Engineer: The target is the bacterial Quercetin 2,3-dioxygenase C-terminal cupin domain-containing protein: MRLLGSRDGRDGSISIHQDVNLYTAVLQEGETVSHALADKRVAWLQVVRGAVHLNDQMLTAGDGAAIAQESQITLQGASNDSEVLLFNMAA

The starting nanobody, numbered straight along its chain, is: QVQLVESGGGLVQPGGSLRLSCAASGFTFSTALMNWYRQVPGQGLEWVTSIYEDIPPVYADSVKGRFTVSRDNPKSTVSLQMNSLKPEDTGVYYCMAFRASGGGEEHWGQGTQVTVSS

A model of the two together, with the target as the first chain:
């Protein structure tokens, strides 16, 4: 996943005032990416277009999901050119 | 009690403009991830835009360049300026707040109807 925004502006990302990391990914069908979710963090996953499997659940464009109390977020493209945003936030 | 109330919807001709507003109460607005979604009749919910703090807002491809989201933290409001409206923009527009507290909380408004028709 690619980092777009963070509190310290690292890795070319935009600086923000809150403890949040914003990520993006574009996945082809069957392509898998994993993202570590540290203890006491909560994530919001937004499907921008296409479809993805979030663990065992299929999400399509317009769907979003809150993720908590998981050590790892696993995404798999369910269609080509599936795009997501992930907000990794301090709880 | 958490509450989100959308307003500003209506009937407009193609090429016209509308400004939607979402008034929030009952939570710390400045730290919430604020979103606009829309529901087109007979279709699922479509994400329109997200705005968080000073990060440049992100937009769905279908509205990029035509819609502008903004937030006013002192007034606990988020707004959606919709320009160059098309019939495809017709739908019920929902404001949604996501908060990291309590393992993640999502709060939805009741929606406001936007109709783009000649």
């Amino acid at each position: 996943m690619r980092l777009l925004g963070s509190r310290d502006g690292r890795d070319g990302s935009i600086s923000i005032h809150q403890d949040v990391n914003l990520y993006t990914a574009v996945l082809q069908e069957g392509e898998t990416v994993s993202h570590a979710l540290a203890d006491k963090r909560v994530a919001w996953l937004q499907v921008v277009r296409g479809a993805v499997h979030l663990n065992d659940q299929m999400l399509t464009a317009g769907d979003g999901a809150a993720i908590a109390q998981e050590s790892q977020i696993t995404l798999q493209g369910a269609s080509n050119d599936s795009e997501v945003l992930l907000f990794n936030m301090a709880a | 009690q958490v509450q989100l109330v959308e307003s500003g919807g209506g009937l407009v001709q193609p090429g016209g403009s509308l400004r939607l507003s979402c008034a929030a109460s009952g939570f710390t607005f400045s730290t919430a991830l604020m979103n606009w979604y829309r529901q087109v009749p007979g279709q699922g919910l479509e994400w329109v835009t997200s705005i968080y703090e000073d990060i440049p807002p992100v937009y769905a491809d279908s509205v990029k360049g035509r819609f502008t989201v903004s937030r006013d933290n002192p007034k606990s409001t988020v707004s959606l300026q919709m320009n160059s409206l098309k019939p495809e923009d017709t739908g019920v527009y929902y404001c949604m707040a996501f908060r990291a507290s309590g393992g993640g909380e999502e709060h939805w408004g009741q929606g406001t109807q936007v109709t783009v028709s000649s």

Analyst: The structures are predicted, and every outcome is computed from their interfaces, not measured.

Engineer: What does Val58Gly do in the binder's CDR2, where the valine rests against the target's Leu85?

Analyst: The prediction is essentially unchanged. Glycine only grazes Leu85, so this small hydrophobic contact seems dispensable. The starting design remains the running best.

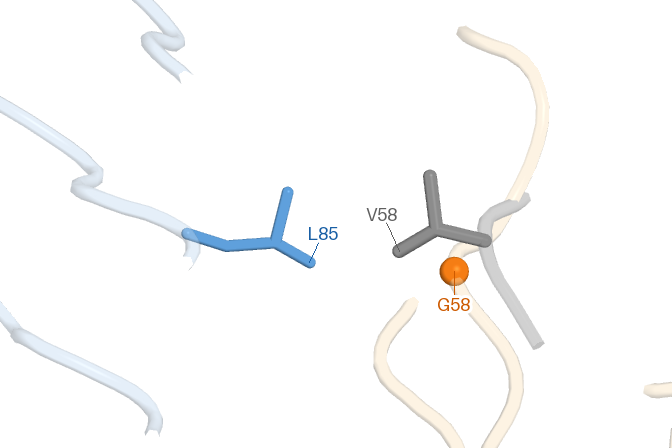
Val58Gly beside Leu85, with the old side chain in gray, the new residue in orange and the target in blue. The close-ups each come from a single predicted structure, whose polar contacts are dashed; the text goes by what most predictions agree on, which may be fewer bonds.

Engineer: And Ala100Val in CDR3? The alanine touches the target's Met89.

Analyst: It scores about level, so alanine stays. Valine reaches the target's Phe87 as well as Met89, but the pose shifts. Among other changes, the binder's Tyr37 trades its hydrogen bond to the target's Gln46 for one to the Gly62 backbone, and the binder's Leu33 leaves the target's Trp44. Gains and losses may cancel.

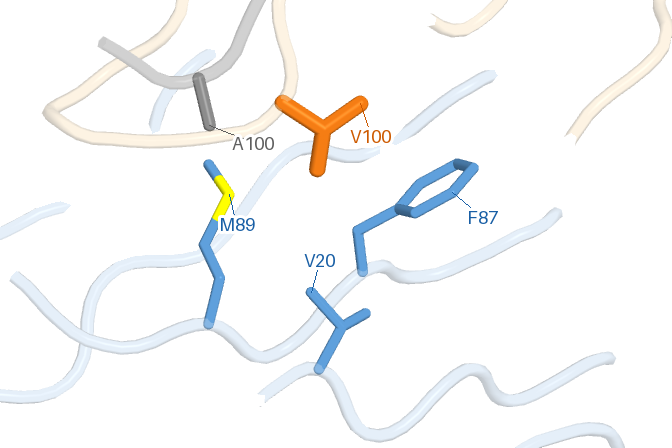
Ala100Val near the target's Val20, Phe87 and Met89, with the old binder laid onto the new pose.

Engineer: Ser50 in CDR2 only brushes the target's Phe87. How does Ser50Gly fare?

Analyst: The predicted effect is neutral, and serine is kept. Glycine makes no consistent contact. Nearby, the binder's Ile55 picks up the target's Ile14, while its Glu53 loses packing against the target's Gln18. The serine side chain appears to contribute little.

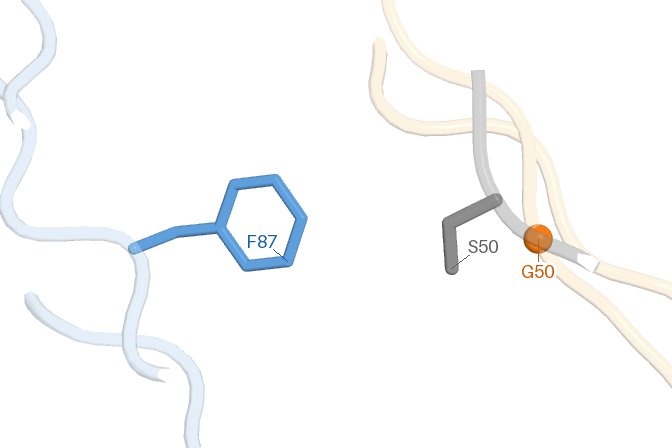
Ser50Gly next to the target's Phe87.

Engineer: What about Phe98Asn? That CDR3 ring sits among the target's Val42, Trp44, Ala66 and Met89.

Analyst: It is a predicted loss and is dropped. The mutant has no reliable docked arrangement, so its contacts can't be described. A small polar amide is probably a poor substitute for a ring in this nonpolar patch.

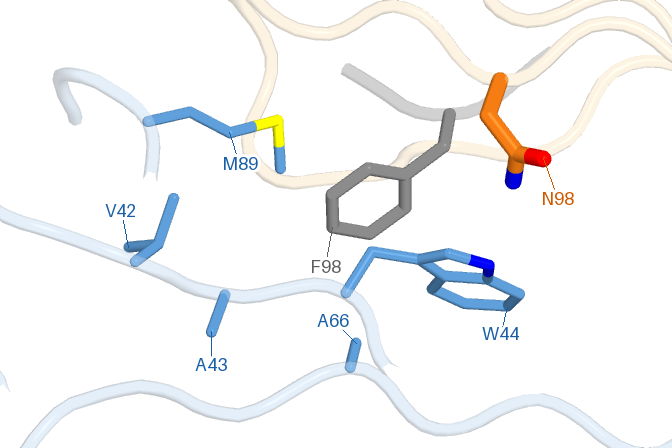
Phe98Asn with the target's Val42, Ala43, Trp44, Ala66 and Met89.

Engineer: And Phe98Leu, replacing the same ring in the same patch?

Analyst: This also scores below the running best, again without a trustworthy pose. Since leucine is nonpolar, hydrophobicity alone seems insufficient. The size or flat aromatic face of phenylalanine probably matters, and Phe98 stays.

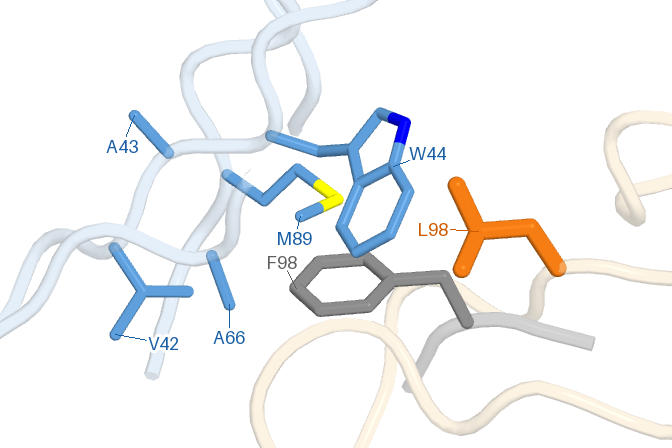
Phe98Leu amid the target's Val42, Ala43, Trp44, Ala66 and Met89.

Engineer: In CDR2, Asp54 hydrogen-bonds to the target's His17. What happens with Asp54Gly?

Analyst: The substitution is predicted to strengthen binding and becomes part of the running best. Glycine gives up that bond and lies lightly against the target's Ser15 and Ile16, while the binder's Ala100 gains contact with the target's Val42. Glycine may let the loop turn more comfortably, or spare the cost of stripping water from a carboxylate.

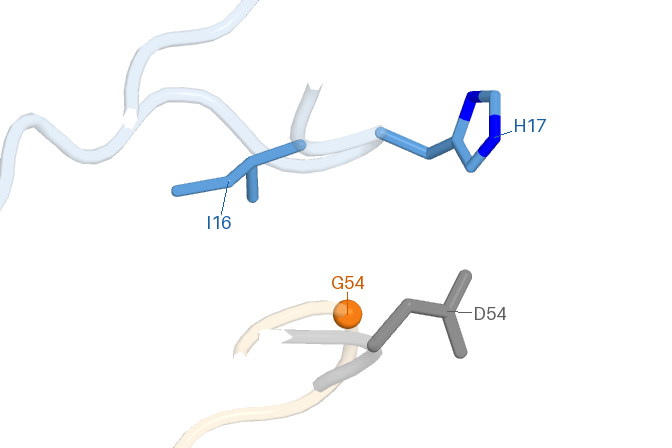
Asp54Gly near the target's Ile16 and His17.

Engineer: On that background, what about Glu106Arg? The CDR3 glutamate lies against the target's Trp44.

Analyst: That gives a predicted gain, and it is carried forward. Arginine touches the same tryptophan, so the contacts alone don't explain the difference. A plausible reason is that the electron-rich indole ring favors a positive neighbor over a negative one, through a cation–pi interaction.

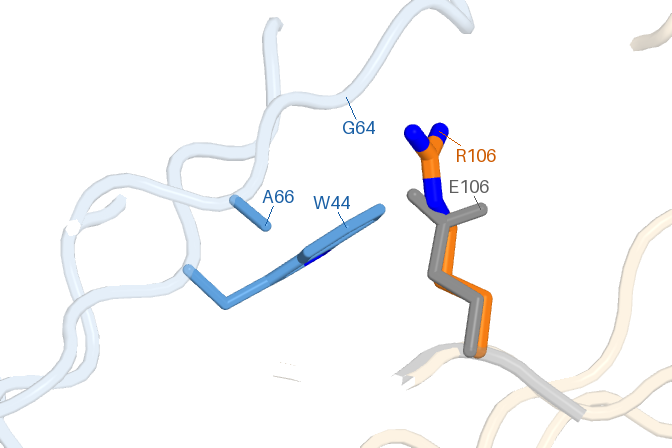
Glu106Arg with the target's Trp44, Gly64 and Ala66.

Engineer: Glu53 in CDR2 now leans on the target's Gln18. Does Glu53Ser change anything?

Analyst: It scores alongside the running best and isn't adopted. Serine also meets Gln18, suggesting that this contact needs neither glutamate's length nor its charge.

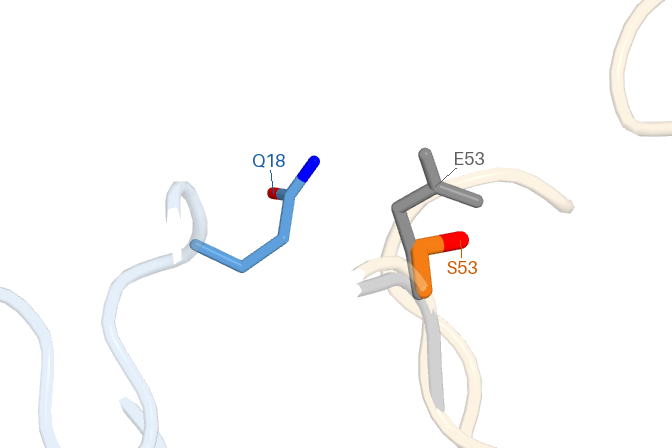
Glu53Ser beside the target's Gln18.

Engineer: Its neighbor Tyr52 touches the target's Gln18, Val20 and Met89. How does Tyr52Met compare?

Analyst: Methionine is predicted to stabilize the complex, so it joins Gly54 and Arg106 in the running best. It keeps Val20 and Met89 but lets go of Gln18. A flexible, nonpolar chain may fit those hydrophobic residues more easily than a rigid ring bearing a hydroxyl.

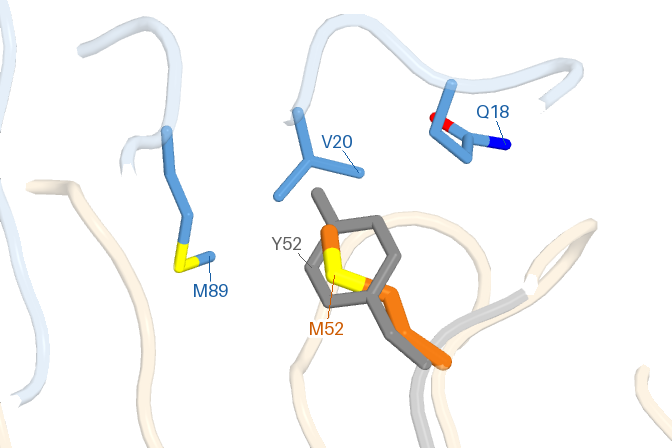
Tyr52Met with the target's Gln18, Val20 and Met89.

Engineer: What about Glu53Arg, reversing the charge that sits against the target's Gln18?

Analyst: There is no clear predicted change, and glutamate remains. Arginine rests on Gln18 too. That partner is uncharged, which may be why either sign is acceptable.

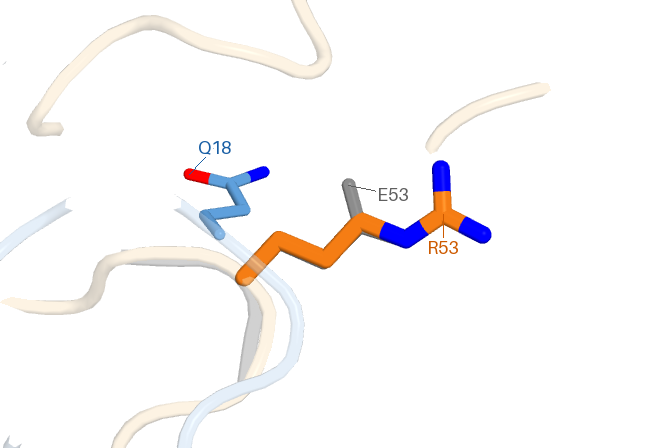
Glu53Arg next to the target's Gln18.

Engineer: Gly103 in CDR3 skims the target's Val42, Ala66 and Ala68. What does Gly103Leu do?

Analyst: The mutant roughly ties with the running best, so glycine stays. Leucine settles against the target's Ala68 and Gln69. There is room for it, but this contact may be too peripheral to add much.

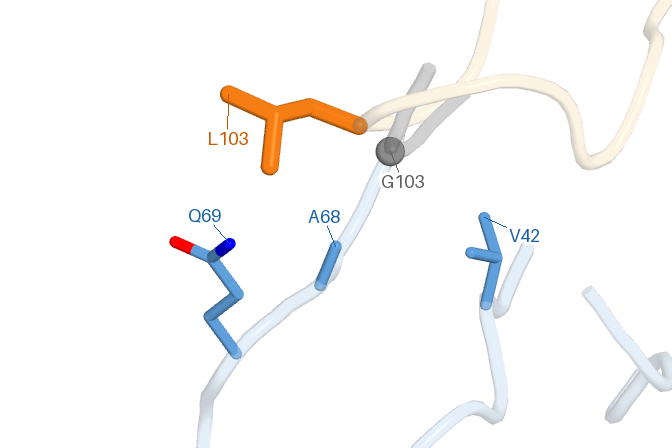
Gly103Leu near the target's Val42, Ala68 and Gln69.

Engineer: Ile55 in CDR2 now contacts the target's Ile16. And with Ile55Leu?

Analyst: The predicted effect is negligible, and isoleucine is retained. Leucine keeps Ile16 and also reaches the target's Gly5, Leu22 and Phe87. A nonpolar side chain of equal size seems to serve equally well, even with a wider set of neighbors.

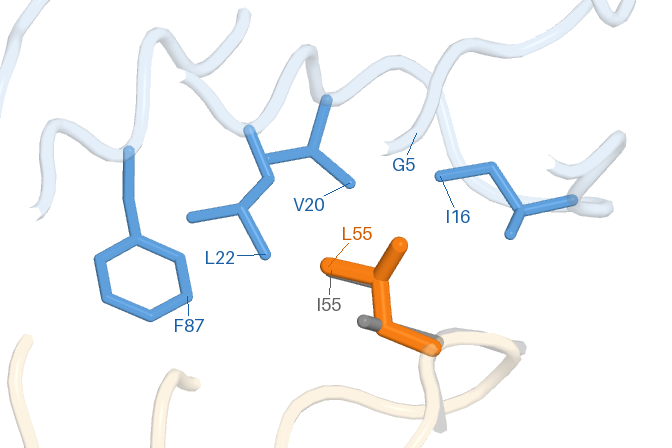
Ile55Leu among the target's Gly5, Ile16, Val20, Leu22 and Phe87.

Engineer: What if Ile55Val alters that same contact with the target's Ile16?

Analyst: Valine is predicted to weaken binding and isn't kept. It still touches Ile16, and contacts with the target's Gln18 rearrange: the binder's Met52 now meets it, Ser30 and Glu53 form backbone hydrogen bonds to it, and Glu53 loses its packing there. These changes don't readily explain the loss. The shorter valine may fill the hydrophobic space less well.

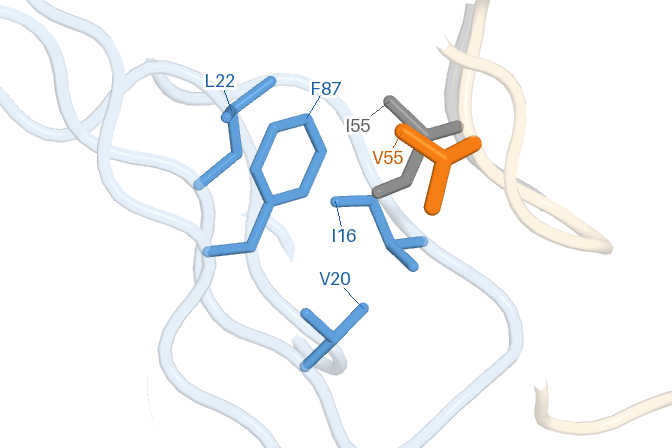
Ile55Val with the target's Ile16, Val20, Leu22 and Phe87.

Engineer: Back at the binder's Gly103, lightly touching the target's Val42, Ala66 and Ala68, how does Gly103Phe do?

Analyst: It scores about the same as the running best, which keeps its glycine. Like leucine, the ring lies against the target's Ala68 and Gln69, so bulk here appears tolerated but unrewarded.

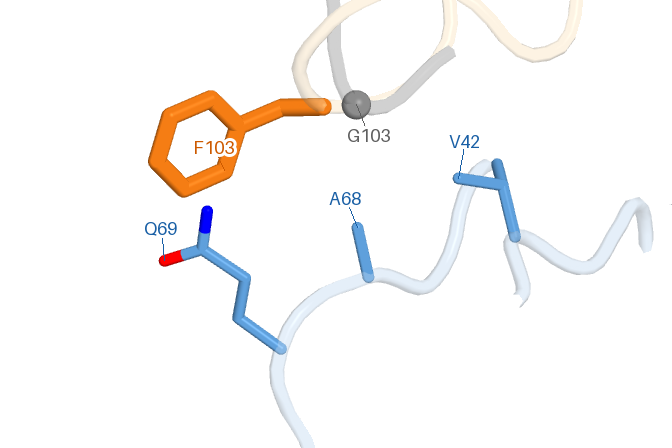
Gly103Phe near the target's Val42, Ala68 and Gln69.

Engineer: The binder's Ala100 now touches the target's Val42 and Met89. What comes of Ala100Pro?

Analyst: Neither a gain nor a loss is predicted, and alanine stays. Proline holds on to Met89 but not Val42. CDR3 seems to accept the more constrained backbone, and that Val42 contact looks optional.

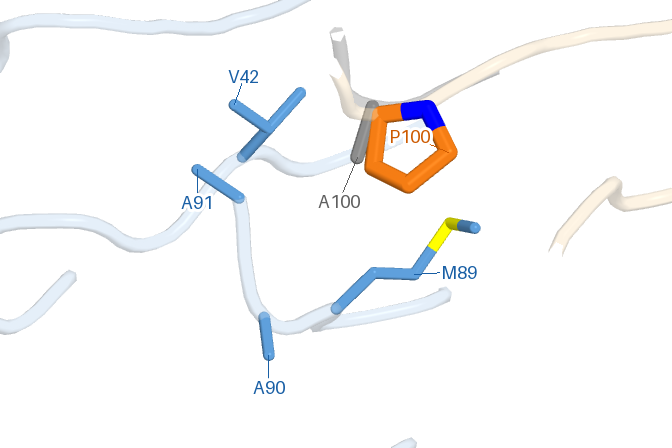
Ala100Pro with the target's Val42, Met89, Ala90 and Ala91.

Engineer: How about Ile55Arg, replacing the isoleucine that meets the target's Ile16?

Analyst: The predicted effect is strongly negative, so it is discarded. Arginine leaves Ile16, touches the target's Gly5 and hydrogen-bonds to its Val20 backbone. The binder's Pro56 also loses the target's Ile14. The new bond probably can't repay the lost packing and the cost of bringing a charge into nonpolar surroundings.

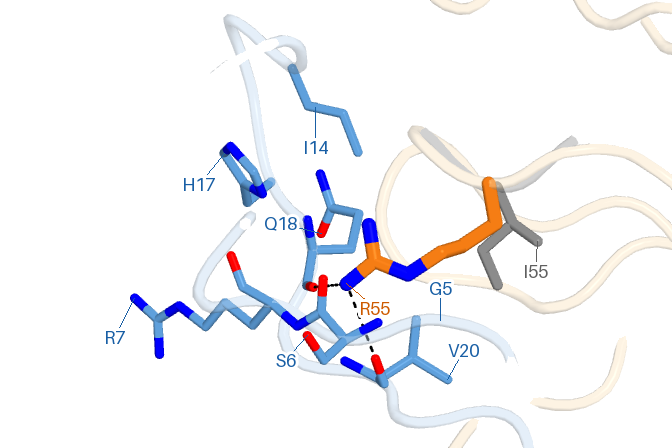
Ile55Arg with the target's Gly5, Ser6, Arg7, Ile14, His17, Gln18 and Val20.

Engineer: And Arg106Phe, where the binder's arginine lies against the target's Trp44?

Analyst: It scores far below the running best, and arginine stays. Phenylalanine still touches Trp44, so contact alone can't account for the drop. Arginine outscores both an acidic and an aromatic residue here, which fits the idea that its positive charge matters.

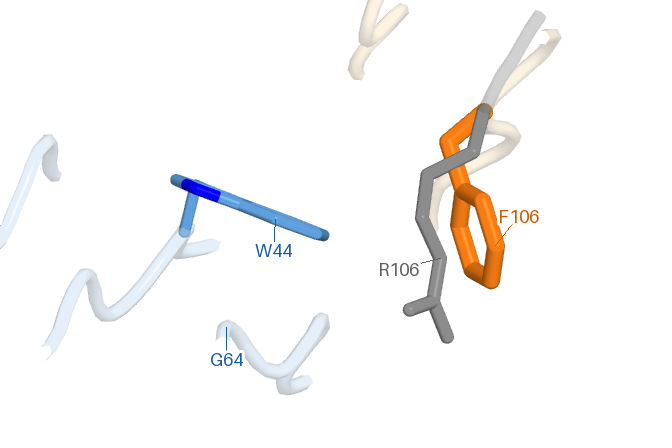
Arg106Phe beside the target's Trp44 and Gly64.

Engineer: What does Glu53Asn do to the binder's contact with the target's Gln18?

Analyst: The prediction holds steady, and glutamate is kept. Asparagine meets Gln18 just as serine and arginine do, so this position seems indifferent among the polar residues tried.

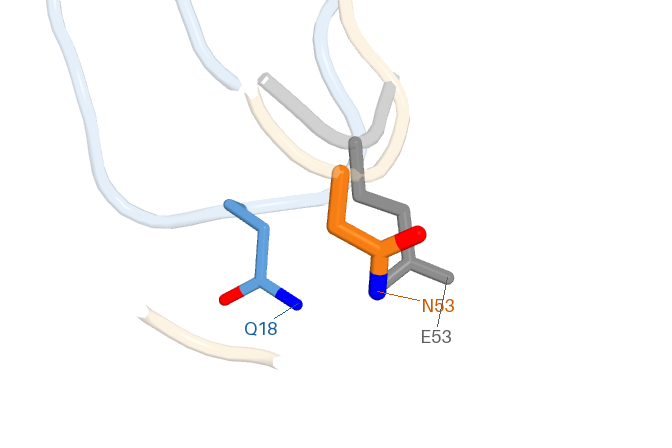
Glu53Asn against the target's Gln18.

Engineer: Which design comes out best overall?

Analyst: The mutant Tyr52Met/Asp54Gly/Glu106Arg scores far above the start and has a confidently predicted interface. Its sequence is: QVQLVESGGGLVQPGGSLRLSCAASGFTFSTALMNWYRQVPGQGLEWVTSIMEGIPPVYADSVKGRFTVSRDNPKSTVSLQMNSLKPEDTGVYYCMAFRASGGGERHWGQGTQVTVSS

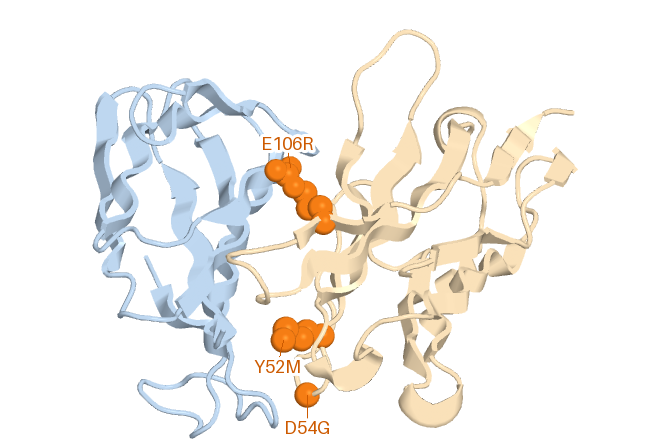
The whole final complex, with the target pale blue, the binder pale orange and the side chains that differ from the start as orange spheres.

Engineer: So what does this target want from a binder?

Analyst: The predictions favor covering the hydrophobic strand surface around the target's Val42, Trp44, Ala66 and Met89. In the binder's CDR3, that means phenylalanine at 98, where neither leucine nor asparagine substitutes, and arginine at 106 against Trp44, in preference to glutamate or phenylalanine.

In CDR2, they favor flexible methionine at 52 against the target's Val20 and Met89, glycine over aspartate at 54, and isoleucine or leucine at 55 against the target's Ile16. Avoid shortening position 55 to valine, and especially avoid arginine there. Binder positions 50, 53, 58, 100 and 103 tolerate the substitutions tried without a predicted gain.

Other modelled contacts go untested. The binder's Leu33 and Met96 touch the target's Trp44, and its Pro56 touches Ile14. From the framework, Tyr37 hydrogen-bonds to the target's Gln46, Trp47 covers Val48 and Leu85, and Asp61 forms a salt bridge with Arg49, though close to the like-charged Glu83. Where substitutions are tested, the predictions favor a side chain whose shape and charge suit its site over one that merely adds contacts.